# Mutating a nanobody against glycine cleavage system H protein

The target is glycine cleavage system H protein from Paenibacillaceae.

Target sequence: MNQGEEIRYSEEHTWVRQEGKRVRLGMTDFAQNELGDIVFVELPETGDALKAGEPFGSVESIKSVTELYSPVSGKVVETNRALLELPGQVNLTPYASWMVVVELADPSELDKLWSKAKYEETFGTEEQ

Starting nanobody, numbered sequentially along the chain: EVQLVESGGGLVQAGGSLRLSCVASGISLGDYMTAWYRQPPGNERDWVATIANDQTAYADSVKGRFTVSRDNAKNTLYLQMNSLEPEDTATYYCWDSEENIWGQGTLVTVSS

The two are predicted to dock like this:
Amino acid sequence: MNQGEEIRYSEEHTWVRQEGKRVRLGMTDFAQNELGDIVFVELPETGDALKAGEPFGSVESIKSVTELYSPVSGKVVETNRALLELPGQVNLTPYASWMVVVELADPSELDKLWSKAKYEETFGTEEQ
Amino acid sequence: EVQLVESGGGLVQAGGSLRLSCVASGISLGDYMTAWYRQPPGNERDWVATIANDQTAYADSVKGRFTVSRDNAKNTLYLQMNSLEPEDTATYYCWDSEENIWGQGTLVTVSS
């Protein structure tokens, strides 16, 4: 009934799944595919504050280090610690590989995010 | 239809052991990320252990006491819990990354 299976997207390739007053954040399939094999993930700790438009963590592939930009402002209430030990899961199952759960300070920030259709239209990432 | 069913919970004294099982149907657990989470009474769900591609990861609070494993022939995820403490009391849930689904949970109560 409620519960967000609804996923929204940022231009910086962060997906957002809303779960009540909280959201889960992760990296899109398009972004992980562009980066290649991810070998290291750096994430904030529980209790850290995030601010929309600012980095909240980073991923390292063989090719490069890429910052993860937060689409929302709020407080980190959970970090997916398994990804710190198993970073390749971001490549294998990007939408199951949530990175942080954030309790929103400003829910209106979700209104600026893109639908799946707009994200895919912009980046052309229909999966085969 | 994909389904995860947990079992093996119960009442156990502190210092004891339990083995939880999560049987999957409609999906092969194979190489996918599969995990155990737990929800203590009145608290939020918390990560316990993950197995993916034969690699395992554990929450600090359970390292050395809990072991996650998978039997692909039986399509079953296990959690061996040793040296149980009252703080381990929770409903334990199985999660599968392929379908992003949860089981119904199995209650573990650890008494002093």
């Amino acid at each position: 009934m409620n519960q967000g299976e609804e996923i929204r997207y940022s231009e910086e390739h962060t997906w957002v799944r809303q779960e009540g007053k909280r959201v889960r954040l992760g990296m899109t399939d398009f972004a992980q595919n562009e980066l290649g094999d991810i070998v290291f993930v750096e994430l904030p700790e529980t209790g850290d504050a995030l601010k929309a438009g600012e980095p909240f963590g980073s991923v390292e592939s063989i090719k490069s280090v890429t910052e993860l930009y937060s689409p929302v402002s709020g407080k980190v209430v959970e970090t997916n610690r398994a990804l710190l030990e198993l970073p390749g899961q971001v490549n294998l199952t990007p939408y199951a590989s949530w990175m942080v759960v954030v309790e929103l300070a400003d829910p209106s920030e979700l209104d600026k995010l893109w639908s799946k259709a707009k994200y895919e239209e912009t980046f052309g990432t229909e999966e085969q | 239809e994909v389904q995860l069913v947990e079992s093996g919970g119960g009442l156990v004294q502190a210092g004891g052991s339990l083995r939880l099982s999560c049987v999957a149907s409609g999906i092969s657990l194979g190489d996918y990320m599969t995990a155990w989470y737990r929800q203590p009474p009145g608290n939020e769900r918390d990560w316990v252990a993950t197995i993916a591609n034969d690699q395992t990861a554990y929450a600090d609070s359970v390292k050395g006491r809990f072991t996650v494993s998978r039997d692909n022939a039986k399509n079953t995820l296990y959690l061996q819990m040793n040296s149980l403490e009252p703080e381990d009391t929770a409903t334990y849930y199985c999660w599968d990354s392929e379908e992003n689904i949860w089981g119904q949970g199995t209650l573990v109560t650890v008494s002093s």

Every structure and outcome here comes from computation, and none was measured in an experiment.

## Asn53 to Arg, Glu98 to Gly

What happens if the binder's Asn53 in CDR2 becomes Arg and Glu98 in CDR3 becomes Gly? The pair is expected to hurt. Neither the starting design nor this more positively charged mutant docks in a reliable pose, so contacts cannot tell us why. We keep the starting design.

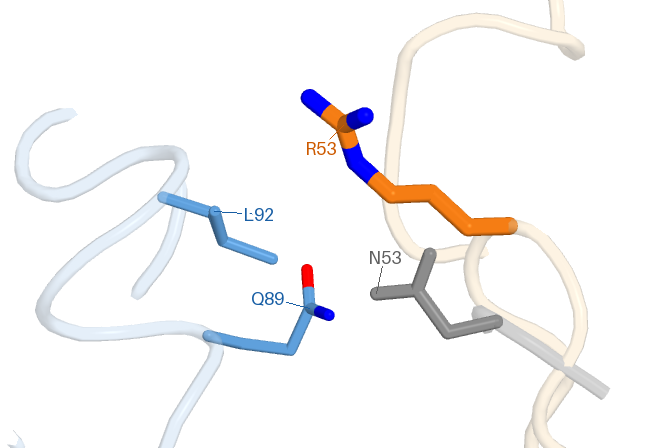
Asn53 to Arg near target Gln89 and Leu92, with old side chains gray, new ones orange and target residues blue. In every panel, a dashed line is a polar contact in that particular model; some don't hold up in repeat predictions, and the text doesn't count them.

## Met33 to Ser, Asn100 to Gly

Suppose we shrink Met33 in CDR1 to Ser and Asn100 in CDR3 to Gly? This is expected to help, and the mutant becomes the best design so far. A credible pose now appears, although Ser33 makes no lasting contact and Gly100 only grazes target Arg17. Removing bulk may let the binder settle, but neither mutation can claim the credit alone.

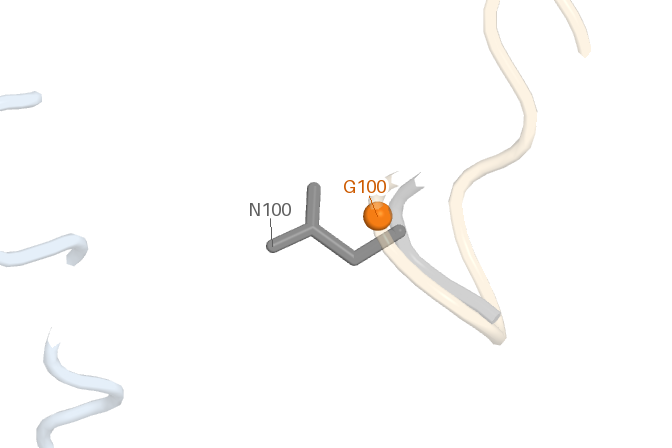
Asn100 to Gly, with the old binder overlaid on the new pose and no target residue close enough to draw.

## Tyr58 to Trp, Gly100 to Arg

How does the binder take Tyr58 to Trp in CDR2 with Gly100 to Arg? We expect this to hurt badly, so both are dropped. Tyr58 brushed target Glu85 and Gly100 brushed target Arg17, whereas the mutant has no dependable pose. The larger ring may crowd the interface, or the new arginine may repel Arg17.

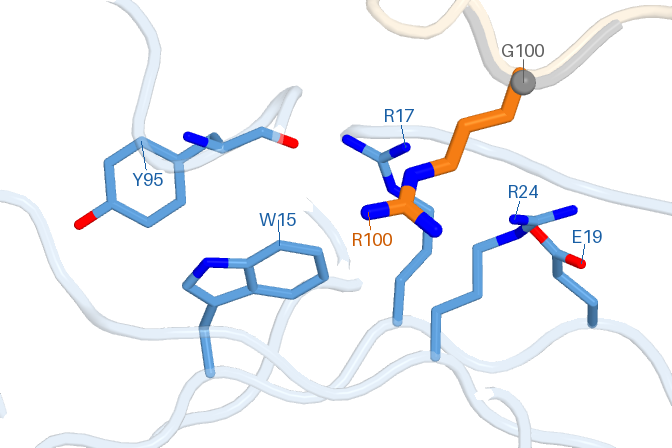
Gly100 to Arg, overlaid on the earlier pose near target Arg17, Glu19 and Arg24.

## Ala57 to Thr

What does Ala57 to Thr do in CDR2? It is expected to hurt a great deal, and Ala stays. The alanine's methyl group rests against target Ala82, Glu85 and Leu86, and with Thr the pose becomes uncertain. This lone mutation suggests a space too snug for a branched, partly polar side chain.

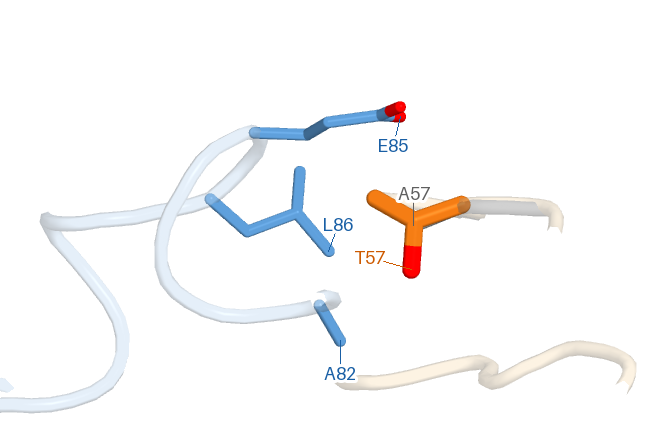
Ala57 to Thr, overlaid on the earlier pose beside target Ala82, Glu85 and Leu86.

## Ser28 to Thr, Gly100 to Asn

And if Ser28 in CDR1 becomes Thr while Gly100 returns to Asn? Together they are expected to hurt, and neither is kept. Ser28 had no regular partner and Gly100 only skimmed target Arg17, yet the mutant no longer docks convincingly. Such sparse contacts do not explain the loss.

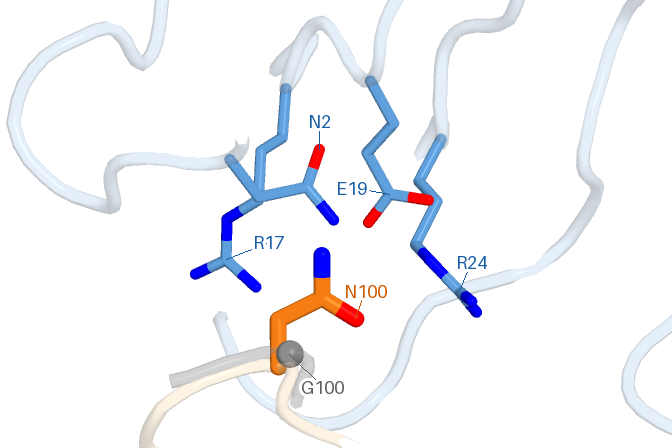
Gly100 to Asn, overlaid on the earlier pose near target Asn2, Arg17, Glu19 and Arg24.

## Ala52 to Pro

What follows from Ala52 to Pro in CDR2? Proline is expected to hurt severely and is set aside. Ala52 lies against target Gln89 and hydrogen bonds to it through the backbone, while the mutant has no reliable pose. Proline lacks a backbone NH and restricts the chain's shape, either of which could spoil that fit.

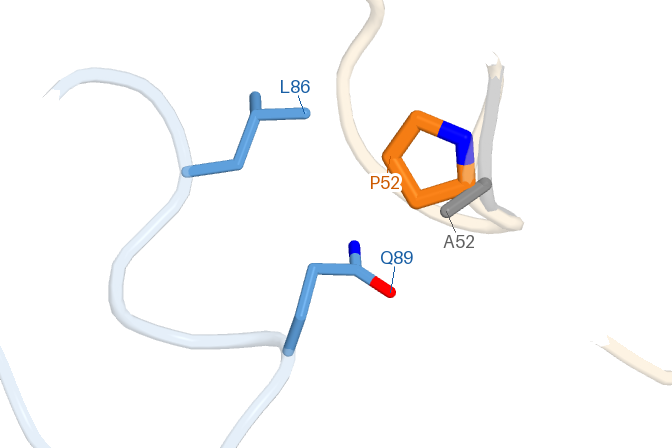
Ala52 to Pro, overlaid on the earlier pose beside target Leu86 and Gln89.

## Thr56 to Phe, Ser97 to Glu

Now consider Thr56 to Phe in CDR2 and Ser97 to Glu in CDR3: what do they do? They are expected to hurt heavily, so we discard them. Thr56 lightly met target Leu86, while Ser97 sat against target Ala96 and made a backbone hydrogen bond to Arg17. The mutant cannot be placed with confidence. A charge beside nonpolar Ala96 may be costly, though the bulky Phe could equally be responsible.

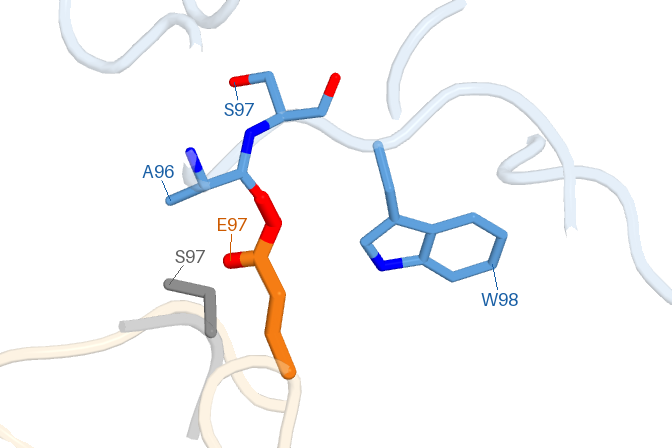
Binder Ser97 to Glu, with target Ala96, Ser97 and Trp98.

## Asp31 to His, Ala57 to Leu

What about Asp31 to His in CDR1 with Ala57 to Leu? The pair is expected to hurt considerably and is rejected. Asp31 only grazed target Thr93, but Ala57 nestled among target Ala82, Glu85 and Leu86, and the pose is now unreliable. Nonpolar Leu fares poorly as Thr did, which points to size at position 57, although His31 may contribute.

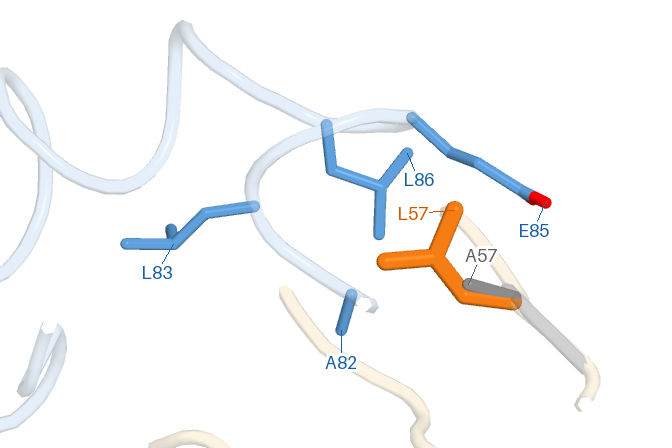
Ala57 to Leu, overlaid on the earlier pose among target Ala82, Leu83, Glu85 and Leu86.

## Asp31 to Glu, Glu99 to Ala

Where does Asp31 to Glu take us, combined with Glu99 to Ala in CDR3? This mutant is expected to help, and both mutations carry forward. Glu31 gives up the faint contact with target Thr93. Glu99 had no consistent partner, whereas Ala99 brushes target Asn2 and Gln3. These small differences explain little, though shedding an unpaired charge may suit an acidic target.

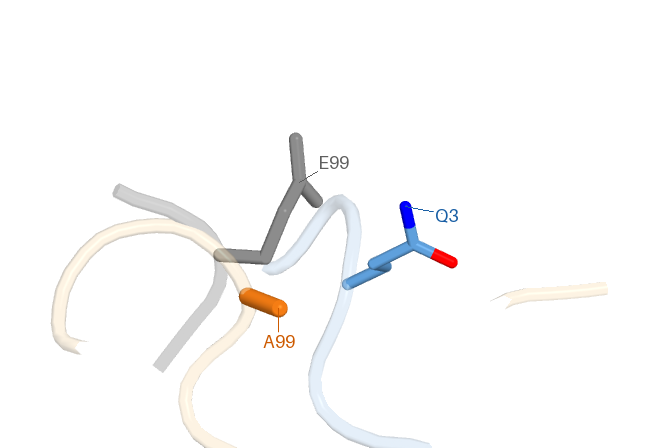
Glu99 to Ala beside target Gln3.

## Ser97 to Ile, Gly100 to Asn

What if CDR3 takes both Ser97 to Ile and Gly100 to Asn? We expect them to help, giving a new best design so far. Ile97 keeps the backbone hydrogen bond to target Arg17 and the contact with Ala96, and also reaches target Trp98, whose ring suits a hydrophobic neighbor. Gly100 had been just touching target Asn2, while Asn100 lies against target Glu19 and hydrogen bonds to it. Asn100 was part of a losing pair earlier, so its value may depend on the residues around it.

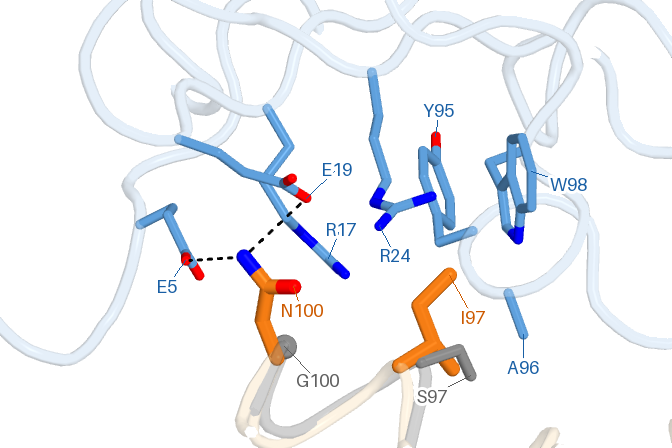
Ser97 to Ile and Gly100 to Asn, with target residues including Arg17, Glu19, Ala96 and Trp98.

## Ser33 to Met, Ile97 to Asn

How do Ser33 to Met and Ile97 to Asn compare? They are expected to hurt, so Ser33 and Ile97 remain. Ser33 only skimmed target Ala96, but in a shifted pose Met33 meets target Ala82 and Leu83. Asn97 trades isoleucine's packing and the Arg17 bond for hydrogen bonds to target Asn80, Trp98 and the Ala96 backbone.

The binder's Trp47, Thr50 and Trp95 gain contacts with target Glu85, Leu86 and Ala82, respectively. However, binder Tyr37 loses its hydrogen bond and packing with target Glu78, and binder Asp46 loses its salt bridge to target Arg81. The new contacts apparently cannot replace those given up.

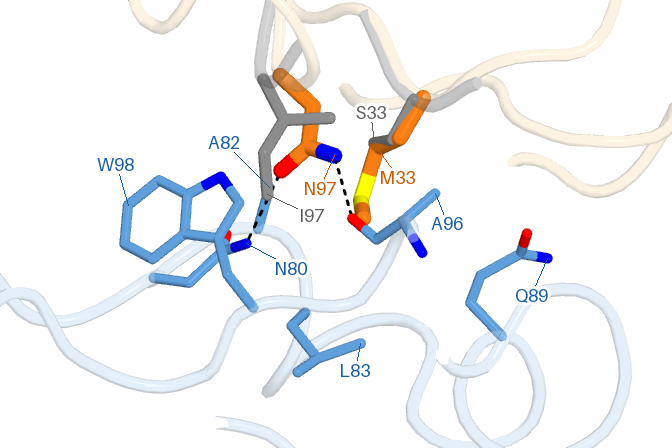
Ile97 to Asn and Ser33 to Met, with the old binder overlaid on the new pose near target Asn80, Ala82, Leu83, Ala96 and Trp98.

## Thr50 to Tyr, Thr56 to Leu

What comes of enlarging CDR2 with Thr50 to Tyr and Thr56 to Leu? This is expected to hurt greatly, and both threonines stay. Thr50 rested on target Ala82 and Thr56 grazed target Leu86, but the mutant finds no convincing pose. The added bulk may hold CDR2 away from this surface.

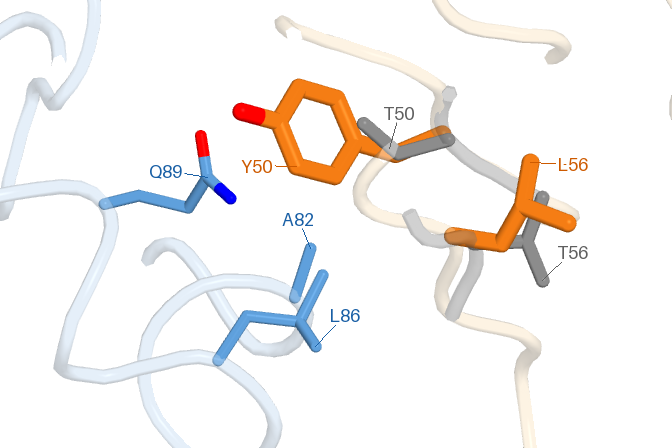
Thr50 to Tyr and Thr56 to Leu, overlaid on the earlier pose near target Ala82, Leu86 and Gln89.

## Thr50 to Ser, Ala99 to Thr

And Thr50 to Ser, paired with Ala99 to Thr? Again we expect the pair to hurt badly, and we leave it behind. Thr50 lay on target Ala82 and Ala99 brushed target Gln3, while the mutant's placement is uncertain. With both larger and smaller replacements faring poorly, Thr may be the size that fits position 50, but each came with another mutation.

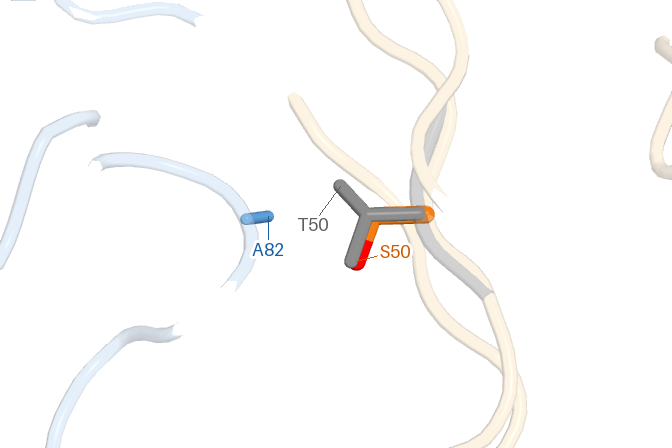
Thr50 to Ser, overlaid on the earlier pose beside target Ala82.

## Tyr58 to Gly, Trp95 to Met

What happens with Tyr58 to Gly and, in CDR3, Trp95 to Met? Losing these rings is expected to hurt sharply, so both are retained. Gly58 skims target Glu85 just as Tyr did. Trp95, however, lay against target Arg24 and Trp98, and Met only grazes Arg24. Binder Asn53 also loses its hydrogen bond to target Thr93, and Ile97 its contact with target Trp98. A broad aromatic face suits arginine and tryptophan partners, making Trp95 the likelier cause, though Gly58 could loosen CDR2.

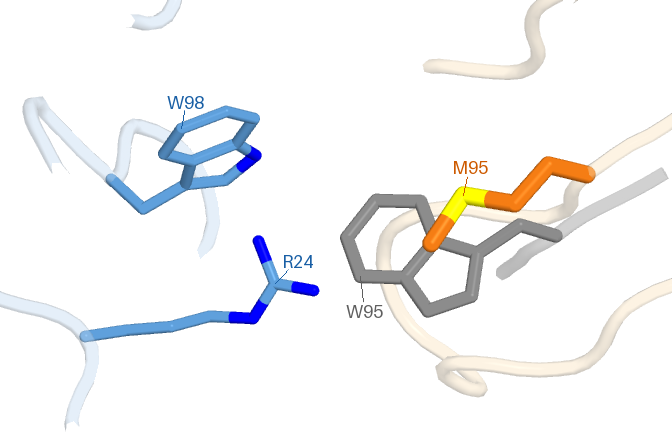
Trp95 to Met beside target Arg24 and Trp98.

## Gly30 to Asp

What does Gly30 to Asp do in CDR1? It is expected to help, and joins the best design so far. Neither residue keeps contact with the target, so the interface offers no direct explanation. Asp might limit the loop's flexibility, but that is conjecture.

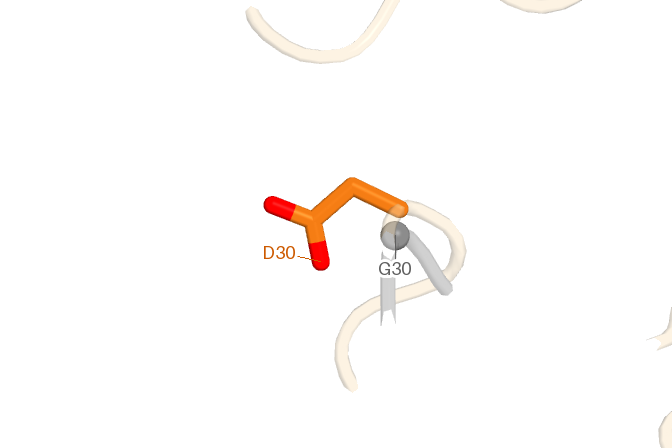
Gly30 to Asp, with no target residue close enough to draw.

## Thr56 to Glu, Glu98 to Asp

How about Thr56 to Glu with Glu98 to Asp? The combination is expected to hurt a lot and is not adopted. Thr56 brushed target Leu86 and Glu98 brushed target Asn2, and no trustworthy pose remains. Phe, Leu and Glu at position 56 have all appeared in losing pairs, hinting that a compact residue suits it.

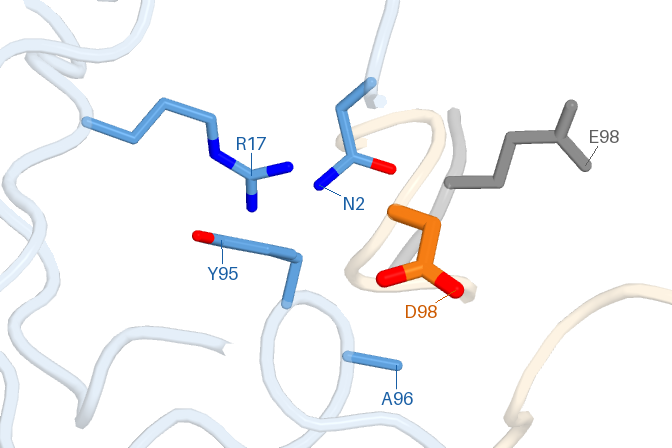
Glu98 to Asp, overlaid on the earlier pose near target Asn2, Arg17, Tyr95 and Ala96.

## Ser28 to Asn, Tyr32 to Gly

Suppose CDR1 takes Ser28 to Asn and Tyr32 to Gly? These are expected to hurt markedly, so neither carries forward. Neither original residue holds onto the target, yet the mutant docks unreliably. Contacts leave this unexplained.

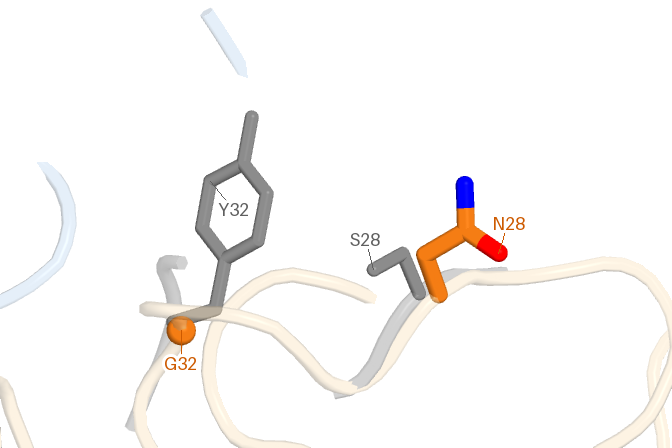
Tyr32 to Gly and Ser28 to Asn, overlaid on the earlier pose with no target residue close enough to draw.

## Ile97 to Ser, Glu98 to Tyr

What if Ile97 returns to Ser and Glu98 becomes Tyr? We expect this to hurt substantially and keep Ile and Glu. Ile97 bonded through its backbone to target Arg17 and leaned on Ala96 and Trp98, while Glu98 skimmed target Asn2. The mutant has no clear pose. Ser supported one earlier, so its weaker packing may be only part of the story, with Tyr98 also contributing.

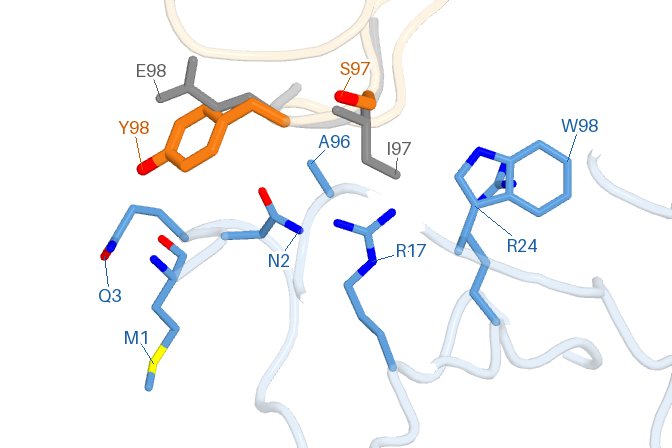
Ile97 to Ser and Glu98 to Tyr, overlaid on the earlier pose near target Asn2, Arg17, Ala96 and Trp98.

## Tyr32 to Gly

What does Tyr32 to Gly do by itself? It is expected to hurt severely, and Tyr stays. The pose becomes unreliable even though Tyr32 has no steady target partner, so this mutation could account for the earlier loss with Ser28 to Asn. The ring may support the binder's own loops.

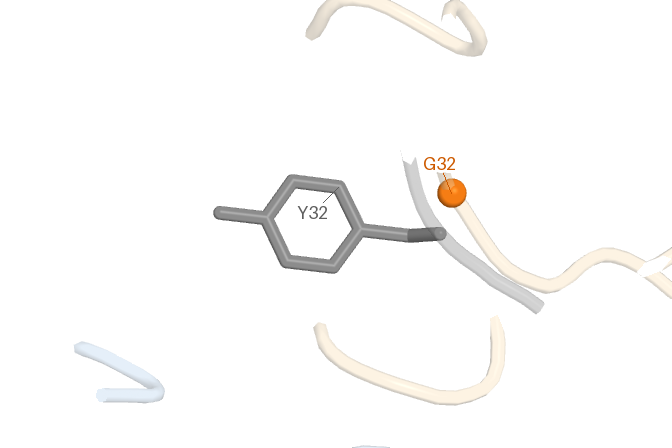
Tyr32 to Gly, overlaid on the earlier pose with no target residue close enough to draw.

## What this target wants from a binder

The best design overall carries Gly30 to Asp, Asp31 to Glu, Met33 to Ser, Ser97 to Ile and Glu99 to Ala, with Asn100 restored. It has a confident modelled interface and is predicted to be far better than the start.

Final sequence: EVQLVESGGGLVQAGGSLRLSCVASGISLDEYSTAWYRQPPGNERDWVATIANDQTAYADSVKGRFTVSRDNAKNTLYLQMNSLEPEDTATYYCWDIEANIWGQGTLVTVSS

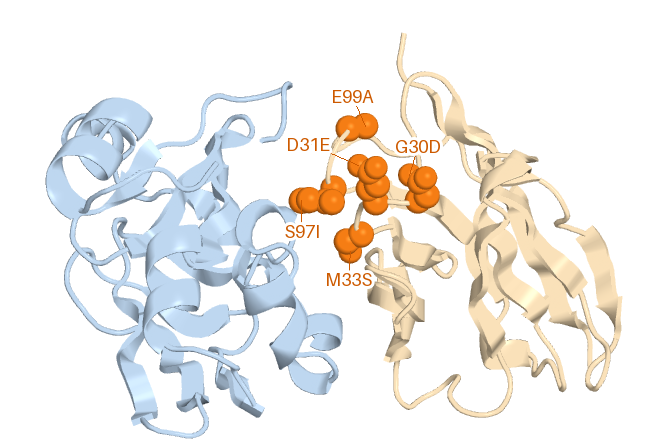
The whole final complex, with the target pale blue, the binder pale orange and side chains that differ from the start as orange spheres.

The predictions favor compact CDR2 residues against the target's helical surface and adjoining loops: Thr50 on Ala82, Ala57 against Ala82, Glu85 and Leu86, and Ala52 with its backbone bonded to Gln89. Amide side chains supply hydrogen bonds, from binder Asn53 to target Gln89 and Thr93, and from binder Gln55 to Gln89.

In CDR3 they favor aromatic Trp95 against target Arg24 and Trp98, hydrophobic Ile97 against target Ala96 and Trp98 with a backbone bond to Arg17, and polar Asn100 at target Glu19.

The binder's framework matters too. Tyr37 hydrogen bonds to target Glu78, Trp47 covers target Arg81 and Ala82, and Asp46 and Lys63 form salt bridges with target Arg81 and Glu85, respectively. Binder Asp60 sits near the like-charged Glu85, a possible weakness left untested.

The clearest things to avoid, by these predictions, are enlarging Ala57, putting proline at 52 and stripping away Tyr32. Paired mutations also argue against bulk at 50 and 56, losing the ring at 95, polar residues at 97, and shifts in pose that cost the framework its hold on target Glu78 and Arg81.